The binder covers a surface of a phosphoglycerate mutase-like protein from Glomeromycetes that is made mostly of loops, with exposed aromatic and aliphatic side chains alongside charged ones. The binder is a 70-residue minibinder.

Target sequence: MLETIYFTRHGHRSDWIVPVLNNCYPTGLFYDPQLSPHGCNQAKELAQYFVNNTIQLDKIYSSPLFRTVQTANYVAENLDLEILVENGLGEWEIPEPASTSKLREFFPRINTLYTSVSNHPKADETIQDVHDRLNKTMQEIISRCEAEGQIKSILLVGHAASVTAGVRAVLEDRLAVVNCGTCSLSKFVREGGKWKLRLNGDCSFLSGGEENNWAFD

Starting binder: MEFIEIDEEARELLIEISEYVIKRAKGKEKEKLEKLFEEFLDSEDDEEELNIKGNEAFEYANYLIQKHDF

Structure prediction before any mutation:
């Protein structure tokens, strides 16, 4: 039975320190930057948090963007797990990402047998569309984990909007205040058949503290 | 942000970036970037003006990307 759900947001972006025209994009898409060196350090600290606290994960899901897979990959390496690329975790208002096969050239831990819940969302989503998408995505991920059996703990790696909407979906509270700094950690525990939020965008394990928090307007 | 020489490759990318940001920006921010972008497009006949206007549009587009997490 699924007992624990973690959410994290990708680390600090390379295009926040190297202007877009000067940056290198591994997938060739300017809206698909990799992590900055600082973002890589945040992801390493996140990965170390799971080791330091002896946390076992059964599955890691990532948005199809390079920076989220890169963040997920630090955790996956430490825990010897595969990465499941899930289009439903995609960011709000983003054009079509690189293919999973292109991403696998950089991240061999991607499991190409995983079937995403949905196609990549359209770029003109409203705020409500994002929330509806994450409601559907989280319902289906939870259902698949329960049906498979022996899945107790999962990590989802997303973006500011998709993590916020995903946390709200599991909490069943469309208006919940969600903290989502880069590489912040939110944690749900199942208690009495209900999901309880035990960490809300926790950054205590990050050497730089909370950075780049975001909210819907 | 450092000034960048706007060669053909940079010009094409700046157009893509500006259109991406304009589609997502709202209100006065959108209007400002639209104006800067149009001035850049109108400067094609003067290499020095092209570089100045290109960098102005790029700087504002990049600022909006970072501000709004576009």
């Amino acid at each position: 039975m699924l007992e624990t759900i973690y959410f994290t947001r990708h680390g600090h972006r390379s295009d926040w320190i190297v202007p877009v025209l000067n940056n290198c994009y591994p997938t060739g898409l300017f809206y698909d930057p990799q992590l900055s060196p600082h973002g890589c350090n945040q992801a390493k600290e996140l990965a170390q948090y799971f080791v330091n606290n002896t946390i076992q994960l059964d599955k890691i899901y990532s948005s199809p963007l390079f920076r989220t897979v890169q963040t997920a990959n630090y955790v996956a390496e430490n825990l010897d797990l595969e990465i499941l690329v899930e289009n439903g975790l995609g960011e709000w208002e983003i054009p079509e990402p690189a293919s999973t096969s292109k991403l696998r050239e950089f991240f061999p831990r991607i499991n190409t047998l995983y079937t995403s819940v949905s196609n990549h969302p359209k770029a003109d989503e409203t705020i409500q569309d994002v929330h509806d998408r994450l409601n559907k995505t989280m319902q289906e991920i939870i259902s698949r984990c329960e049906a498979e059996g022996q899945i107790k703990s999962i990590l989802l790696v997303g973006h500011a909007a998709s993590v916020t909407a995903g946390v709200r979906a599991v909490l069943e509270d469309r208006l919940a205040v969600v903290n989502c700094g880069t590489c912040s950690l939110s944690k749900f525990v199942r208690e009495g058949g209900k999901w309880k939020l035990r960490l809300n965008g926790d950054c205590s394990f990050l050497s730089g503290g909370e950075e780049n928090n975001w909210a819907f307007d | 942000m450092e000034f960048i020489e706007i060669d053909e490759e940079a010009r094409e990318l700046l157009i893509e970036i500006s259109e991406y940001v304009i589609k997502r920006a709202k209100g006065k921010e959108k209007e400002k970037l639209e104006k800067l972008f149009e001035e850049f497009l109108d400067s094609e006949d003067d290499e020095e003006e092209l570089n100045i206007k290109g960098n102005e549009a790029f700087e504002y587009a990049n600022y909006l990307i970072q501000k709004h997490d576009f």

All structures here come from modelling, and each effect on binding is computed from them rather than measured. Every mutant is made from, and compared with, the best design so far, called the incumbent. Mutations are always in the binder.

## Mutant 1: the tail

What does D69L + F70Y do to the starting design?

Prediction: Affinity is expected to fall, and the starting design stays. Binder Asp69 forms salt bridges with target Arg9 and Arg13, while the Phe70 backbone hydrogen-bonds to Arg13. The mutant cannot be placed reliably. Leucine cannot pair with arginine, a plausible cause, though the tyrosine may also contribute.

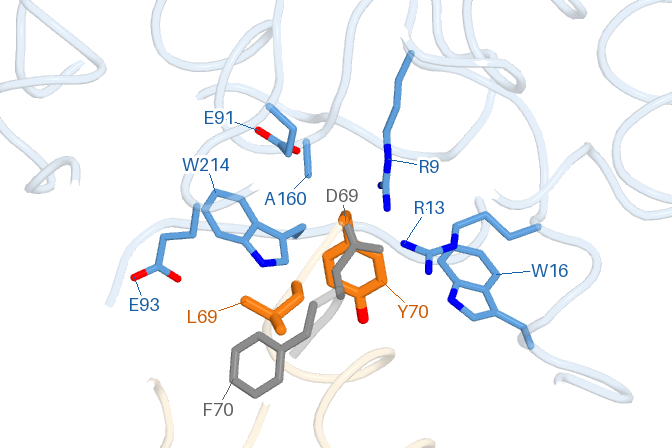
D69L + F70Y near target Arg9, Arg13 and Glu91, with old side chains gray, new ones orange and target residues blue. These views use one predicted model apiece and draw its polar contacts as dashes; the discussion ignores those that don't recur across predictions.

## Mutant 2: helices 1 and 3

How does Y20W + N62S compare?

Prediction: It outperforms the start in silico and becomes the incumbent. Binder Tyr20 lies against target Phe30, Tyr31 and Pro95; tryptophan keeps only Phe30 in this model. Binder Asn62 merely grazes target Asp15 and Val20, whereas the shorter serine hydrogen-bonds to the Asp15 backbone. Either the broader ring or the new bond could be responsible.

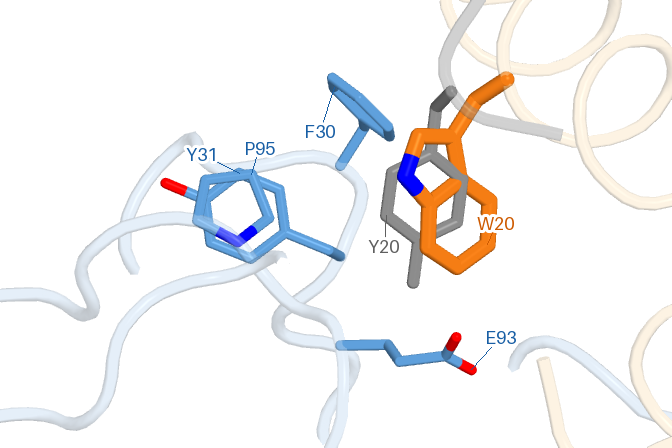
Y20W beside target Phe30, Tyr31 and Pro95.

## Mutant 3: positions 58 and 69

What follows from F58E + D69E?

Prediction: Computed affinity decreases. Binder Phe58 rests on target Val20; glutamate instead hydrogen-bonds to the Val20 and Leu21 backbone. Binder Glu69 abandons the aspartate's salt bridges with target Arg9 and Arg13 for Trp16 and Asn212. The binder shifts, picking up contacts around target residues 20 to 22 but losing its Ser62 bond to Asp15. The gains apparently do not cover the losses.

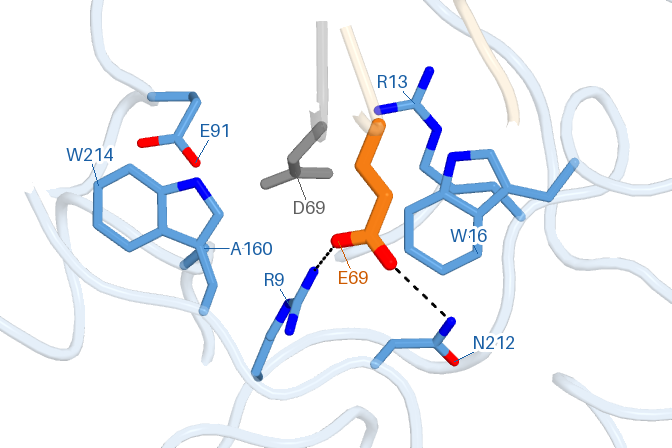
D69E among target Arg9, Arg13, Trp16 and Asn212.

## Mutant 4: two aromatic residues

What is the effect of W20M + F70D?

Prediction: The pair is expected to reduce affinity sharply. In the incumbent, binder Trp20 meets target Phe30 and the Phe70 backbone bonds to target Arg13. With both rings gone, the model finds no dependable binding position, so neither loss can be singled out.

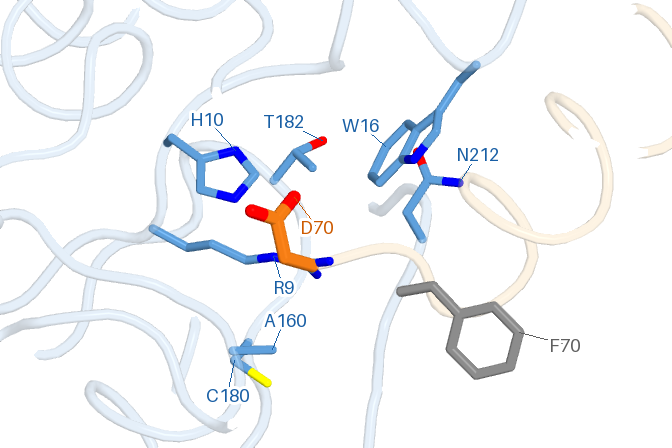
F70D overlaid on the incumbent's pose, near target Arg9, Trp16 and Asn212.

## Mutant 5: positions 24 and 66

How does R24K + Q66E fare?

Prediction: Predicted affinity increases, and both mutations carry forward. Like the arginine before it, binder Lys24 hydrogen-bonds to the backbone of target Glu93, but it adds a salt bridge to that residue. Binder Glu66 keeps the glutamine's contact with target Trp16 and accepts a hydrogen bond from Asn212. Each adds a polar link without giving one up, so either may help.

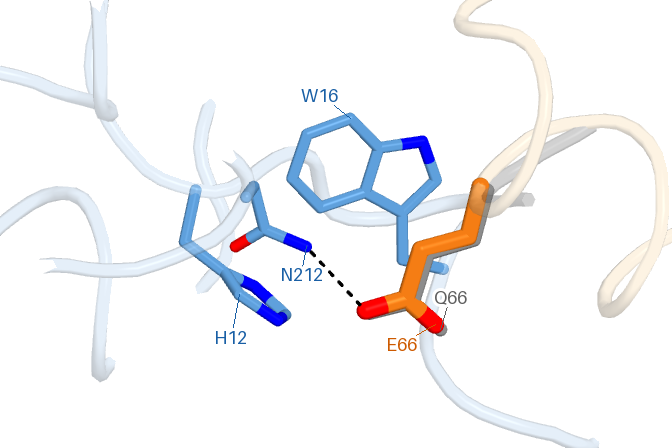
Q66E with target His12, Trp16 and Asn212.

## Mutant 6: a ring in helix 1

What happens with E16Y?

Prediction: The mutant underperforms badly in silico. Binder Glu16 lies against target Phe30, and so does the tyrosine. Pairing two aromatic rings might seem attractive, and the contacts do not explain the drop.

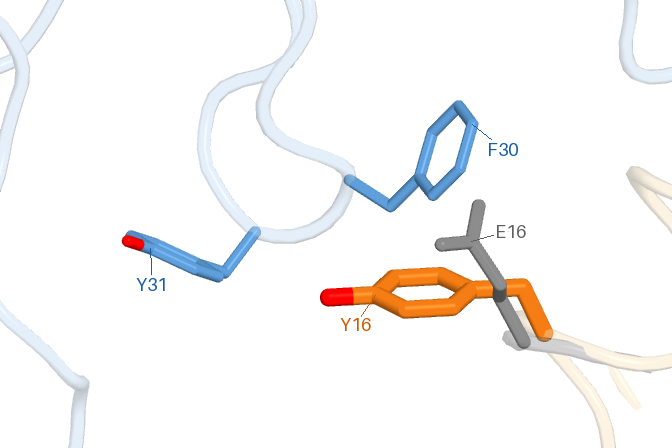
E16Y next to target Phe30 and Tyr31.

## Mutant 7: an acid in helix 3

How does S62E affect binding?

Prediction: Modelled affinity decreases steeply. Binder Ser62 donates a hydrogen bond to the backbone of target Asp15. Glutamate loses it and brings a negative charge close to Asp15 while pressing against Val18 and Val20. Binder Phe58 also leaves Val20. Repulsion and crowding are the likely costs.

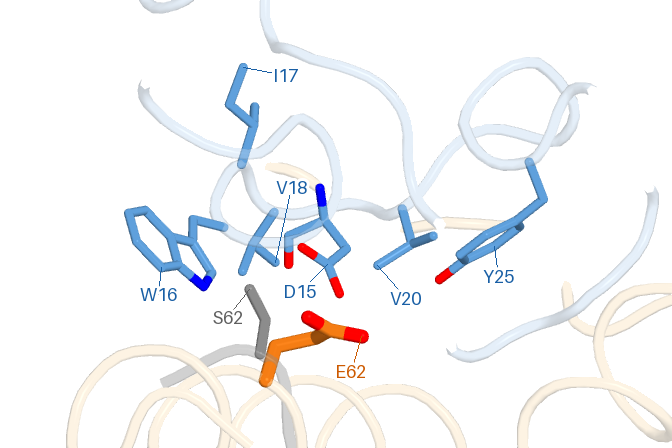
S62E amid target Asp15, Val18 and Val20.

## Mutant 8: shorter side chains

What comes of I4A + L13S?

Prediction: A large loss of affinity is expected. Binder Ile4 covers target Pro19, and Leu13 in helix 1 nestles among target Val20, Leu21 and Tyr25. With both trimmed, the binder has no trustworthy placement. This suggests that nonpolar coverage of the loop matters, without showing which residue matters more.

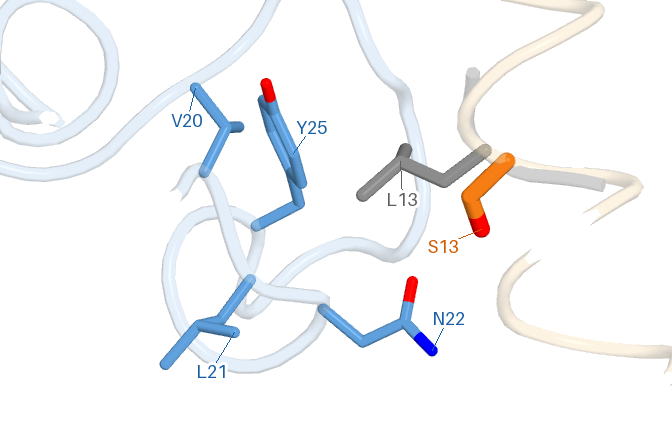
L13S superimposed on the incumbent's pose, with target Val20, Leu21, Asn22 and Tyr25.

## Mutant 9: a ring becomes a chain

Where does F58M stand?

Prediction: It is expected to enhance affinity and takes over as incumbent. Binder Phe58 touches target Val20, while methionine reaches Pro19 too. Binder Ala10 and Leu14 now meet Val20, and Ser62 gains a bond to the target's Trp16 backbone, although Met1 leaves target Val18. A flexible nonpolar chain probably lets the helices settle more closely around this loop.

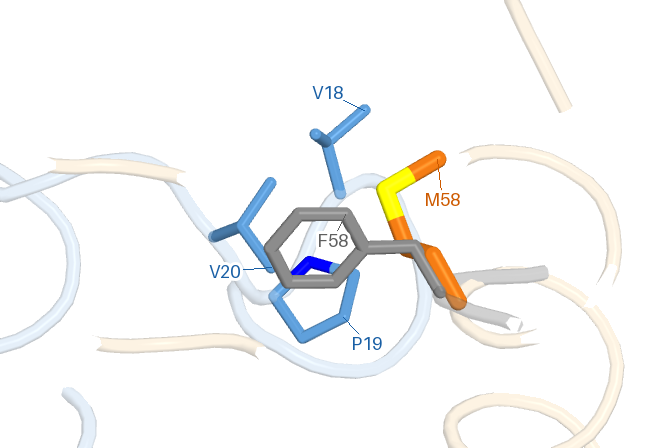
F58M against target Val18, Pro19 and Val20.

## Mutant 10: position 14

What does L14M do?

Prediction: Predicted affinity goes down. Binder Leu14 touches target Val20, but methionine makes no lasting contact with the target. Binder Ala10 also loses Val20, and Leu13 loses target Leu21. Branched leucine seems to hold this cluster together better.

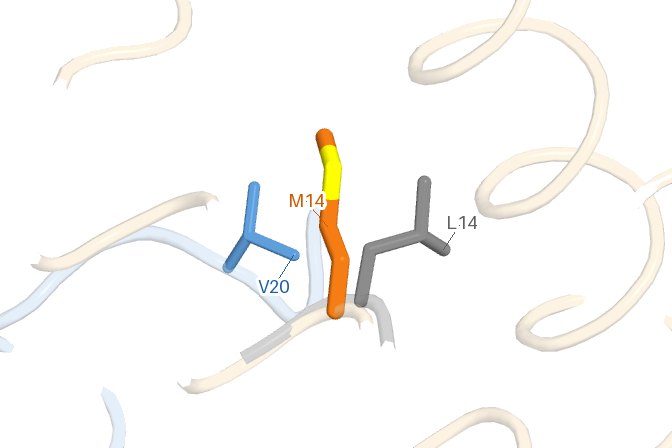
L14M near target Val20.

## Mutant 11: a charge in helix 1

How does L13R perform?

Prediction: It underperforms the incumbent in silico. Binder Leu13 contacts target Val20, Leu21, Asn22 and Tyr25. Arginine keeps Val20 and Tyr25 and hydrogen-bonds to Asn22, but gives up Leu21. Binder Ile4 and Ile17 lose target Val20 and Phe30, respectively. The polar bond appears a poor exchange for nonpolar fit.

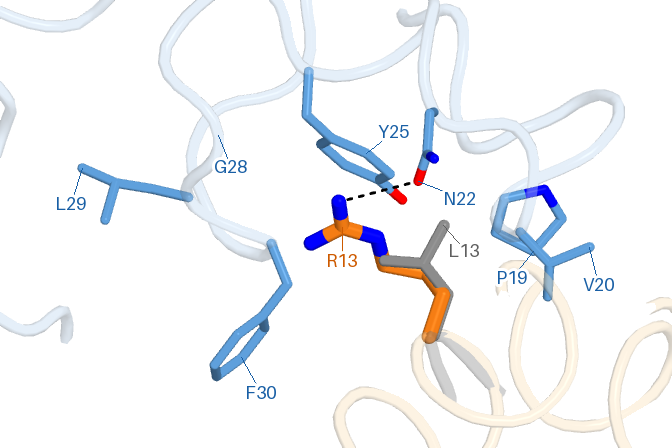
L13R among target Val20, Asn22, Tyr25 and Phe30.

## Mutant 12: charge reversal

What is the result of E16K?

Prediction: Computed affinity is essentially unchanged, so binder Glu16 stays. Lysine lies against target Phe30 just as glutamate does. Both offer a slim, flexible stem, which may count for more here than the charge at the tip.

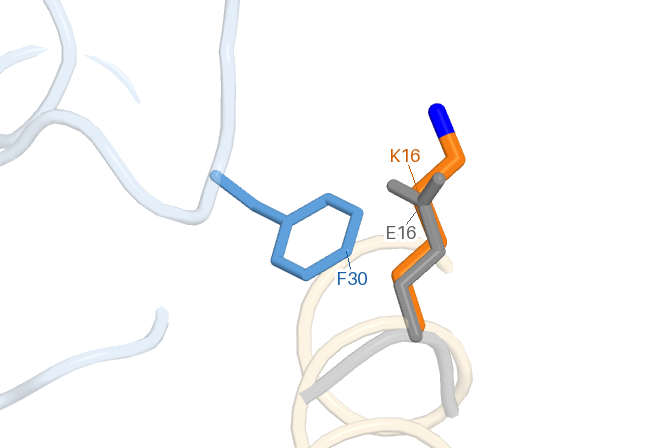
E16K beside target Phe30.

## Mutant 13: position 58

What does M58E bring?

Prediction: The mutation is expected to reduce affinity. Glutamate keeps the methionine's contacts with target Pro19 and Val20, adds Leu21 and hydrogen-bonds to the Val20 and Leu21 backbone. However, binder Ile4 changes partners and Glu9 loses its bond to target Asn22. Stripping water from a charge beside nonpolar residues may cost more than the bonds return, which would also fit mutant 3.

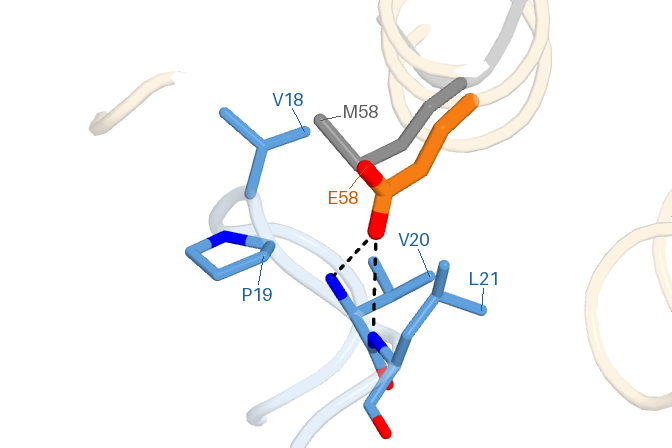
M58E along target Pro19, Val20 and Leu21.

## Mutant 14: a base in helix 3

How does I65R compare?

Prediction: Modelled affinity decreases. Binder Ile65 only brushes target Arg13, Asp15 and Trp16. Arginine forms a salt bridge with Asp15 and bonds to the target's Phe30 backbone, but comes close to the positive Arg13. Binder Leu13 loses target Leu21, and His68 loses its backbone bond to target Trp214. Repulsion and disturbed contacts may outweigh the gains.

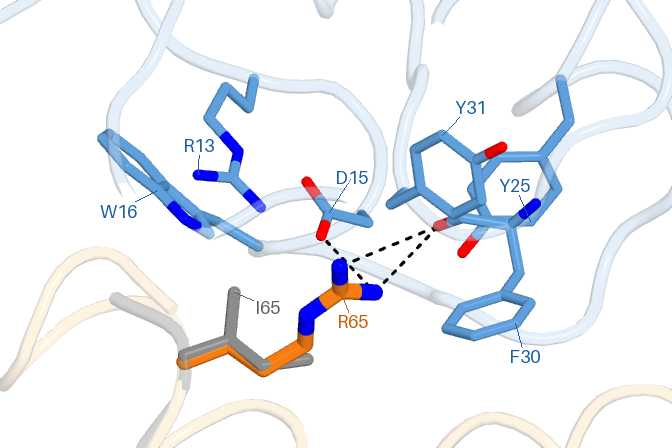
I65R near target Arg13, Asp15 and Phe30.

## Mutant 15: a polar ring

What about I65H?

Prediction: In silico, it underperforms by a wide margin. Where the binder's isoleucine makes only light contact, histidine sits against target Asp15 and hydrogen-bonds to it and to Arg13. These contacts do not account for the loss; burying a polar group here may be costly.

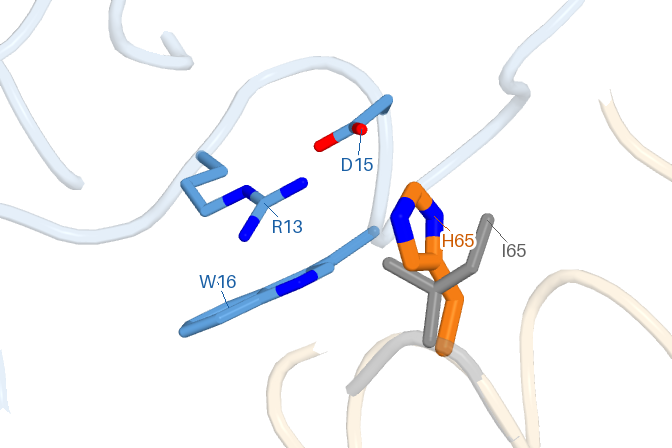
I65H with target Arg13, Asp15 and Trp16.

## Mutant 16: position 66

What changes with E66L?

Prediction: Predicted affinity declines. Leucine still touches target Trp16 but cannot make the glutamate's hydrogen bond to Asn212. The bonds from binder Ser62 to the target's Trp16 backbone and from the His68 backbone to target Trp214 also disappear. Glu66 seems to help position this end of helix 3.

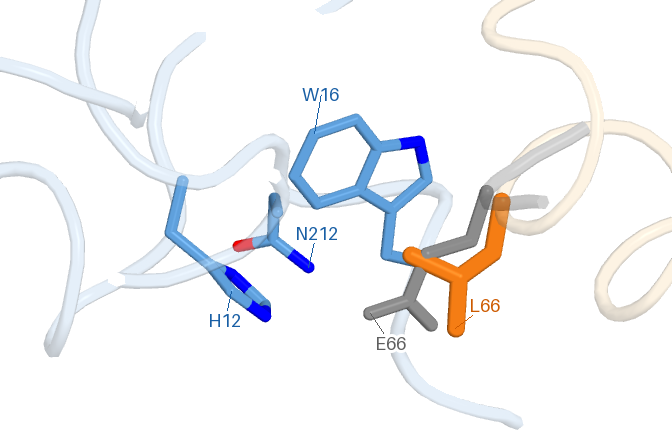
E66L by target His12, Trp16 and Asn212.

## Mutant 17: positions 1 and 16

What is the effect of M1Q + E16R?

Prediction: It performs about as well as the incumbent in silico and is not kept. Binder Met1 touches target Pro19, whereas glutamine finds no stable partner, and Ile4 loses target Val20. Binder Arg16 meets target Phe30 as glutamate does. Both positions look tolerant, unless the effects cancel.

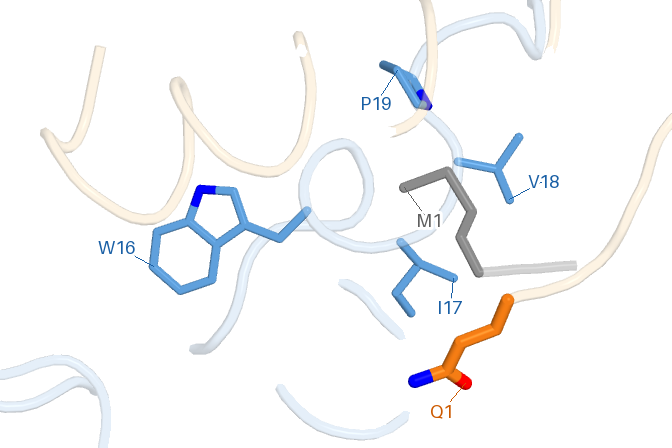
M1Q near target Val18 and Pro19.

## Mutant 18: neighbors in helix 3

How does S62N + I65A fare?

Prediction: Expected affinity drops greatly. Binder Ser62 bonds to the backbone of target Asp15 and Trp16; asparagine keeps the Trp16 bond and leans on that residue, but loses Asp15. Binder Ala65 just skims Trp16, no longer reaching Arg13 or Asp15, and Leu13 loses target Leu21. The result fits a preference for serine at 62, though shortening residue 65 could also be responsible.

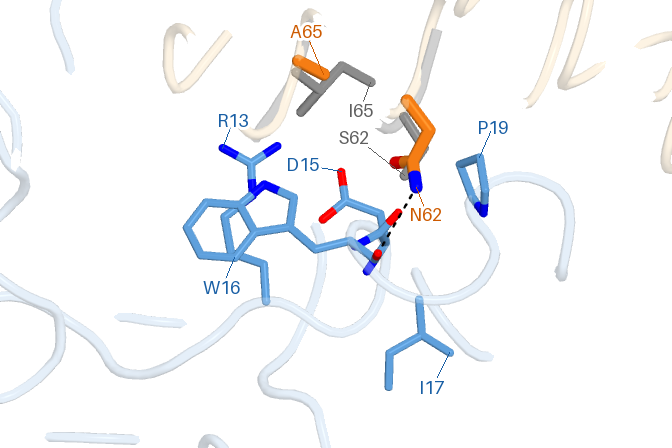
S62N + I65A facing target Arg13, Asp15, Trp16 and Pro19.

## The resulting design

The best design overall is mutant 9, carrying Y20W + R24K + F58M + N62S + Q66E. It far outperforms the start in silico, and its interface is modelled with confidence.

Final binder: MEFIEIDEEARELLIEISEWVIKKAKGKEKEKLEKLFEEFLDSEDDEEELNIKGNEAMEYASYLIEKHDF

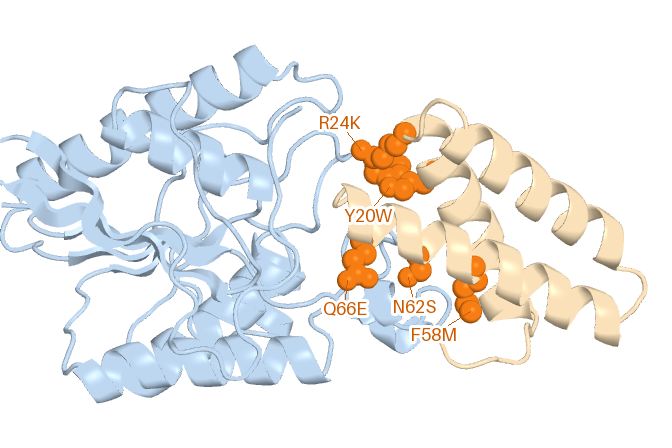
The final complex, with the target pale blue, the binder pale orange and side chains that differ from the start as orange spheres.

## What this target wants

The predictions favor nonpolar cover for the target loop from Val18 to Tyr25, supplied by binder Ile4, Ala10, Leu13, Leu14 and a flexible Met58. Binder Ile17 and Trp20 cover target Phe30, with the tryptophan also reaching Ile94 and Pro95 in the final model.

Around these patches, they favor well-placed polar groups: a small Ser62 for the target's Asp15 and Trp16 backbone, Lys24 for Glu93, Glu66 for Asn212, and Asp69 for Arg9 and Arg13. Support for Trp20, Lys24, Ile4 and Asp69 comes only from paired mutations. Position 16 accepts flexible side chains of either charge, and position 1 appears forgiving.

The predictions disfavor charges at 13 and 58, methionine at 14, tyrosine at 16, larger side chains at 62, leucine at 66, and arginine or histidine in place of Ile65. An added hydrogen bond or salt bridge often accompanies lower predicted affinity here, so each must be weighed against the fit it disturbs.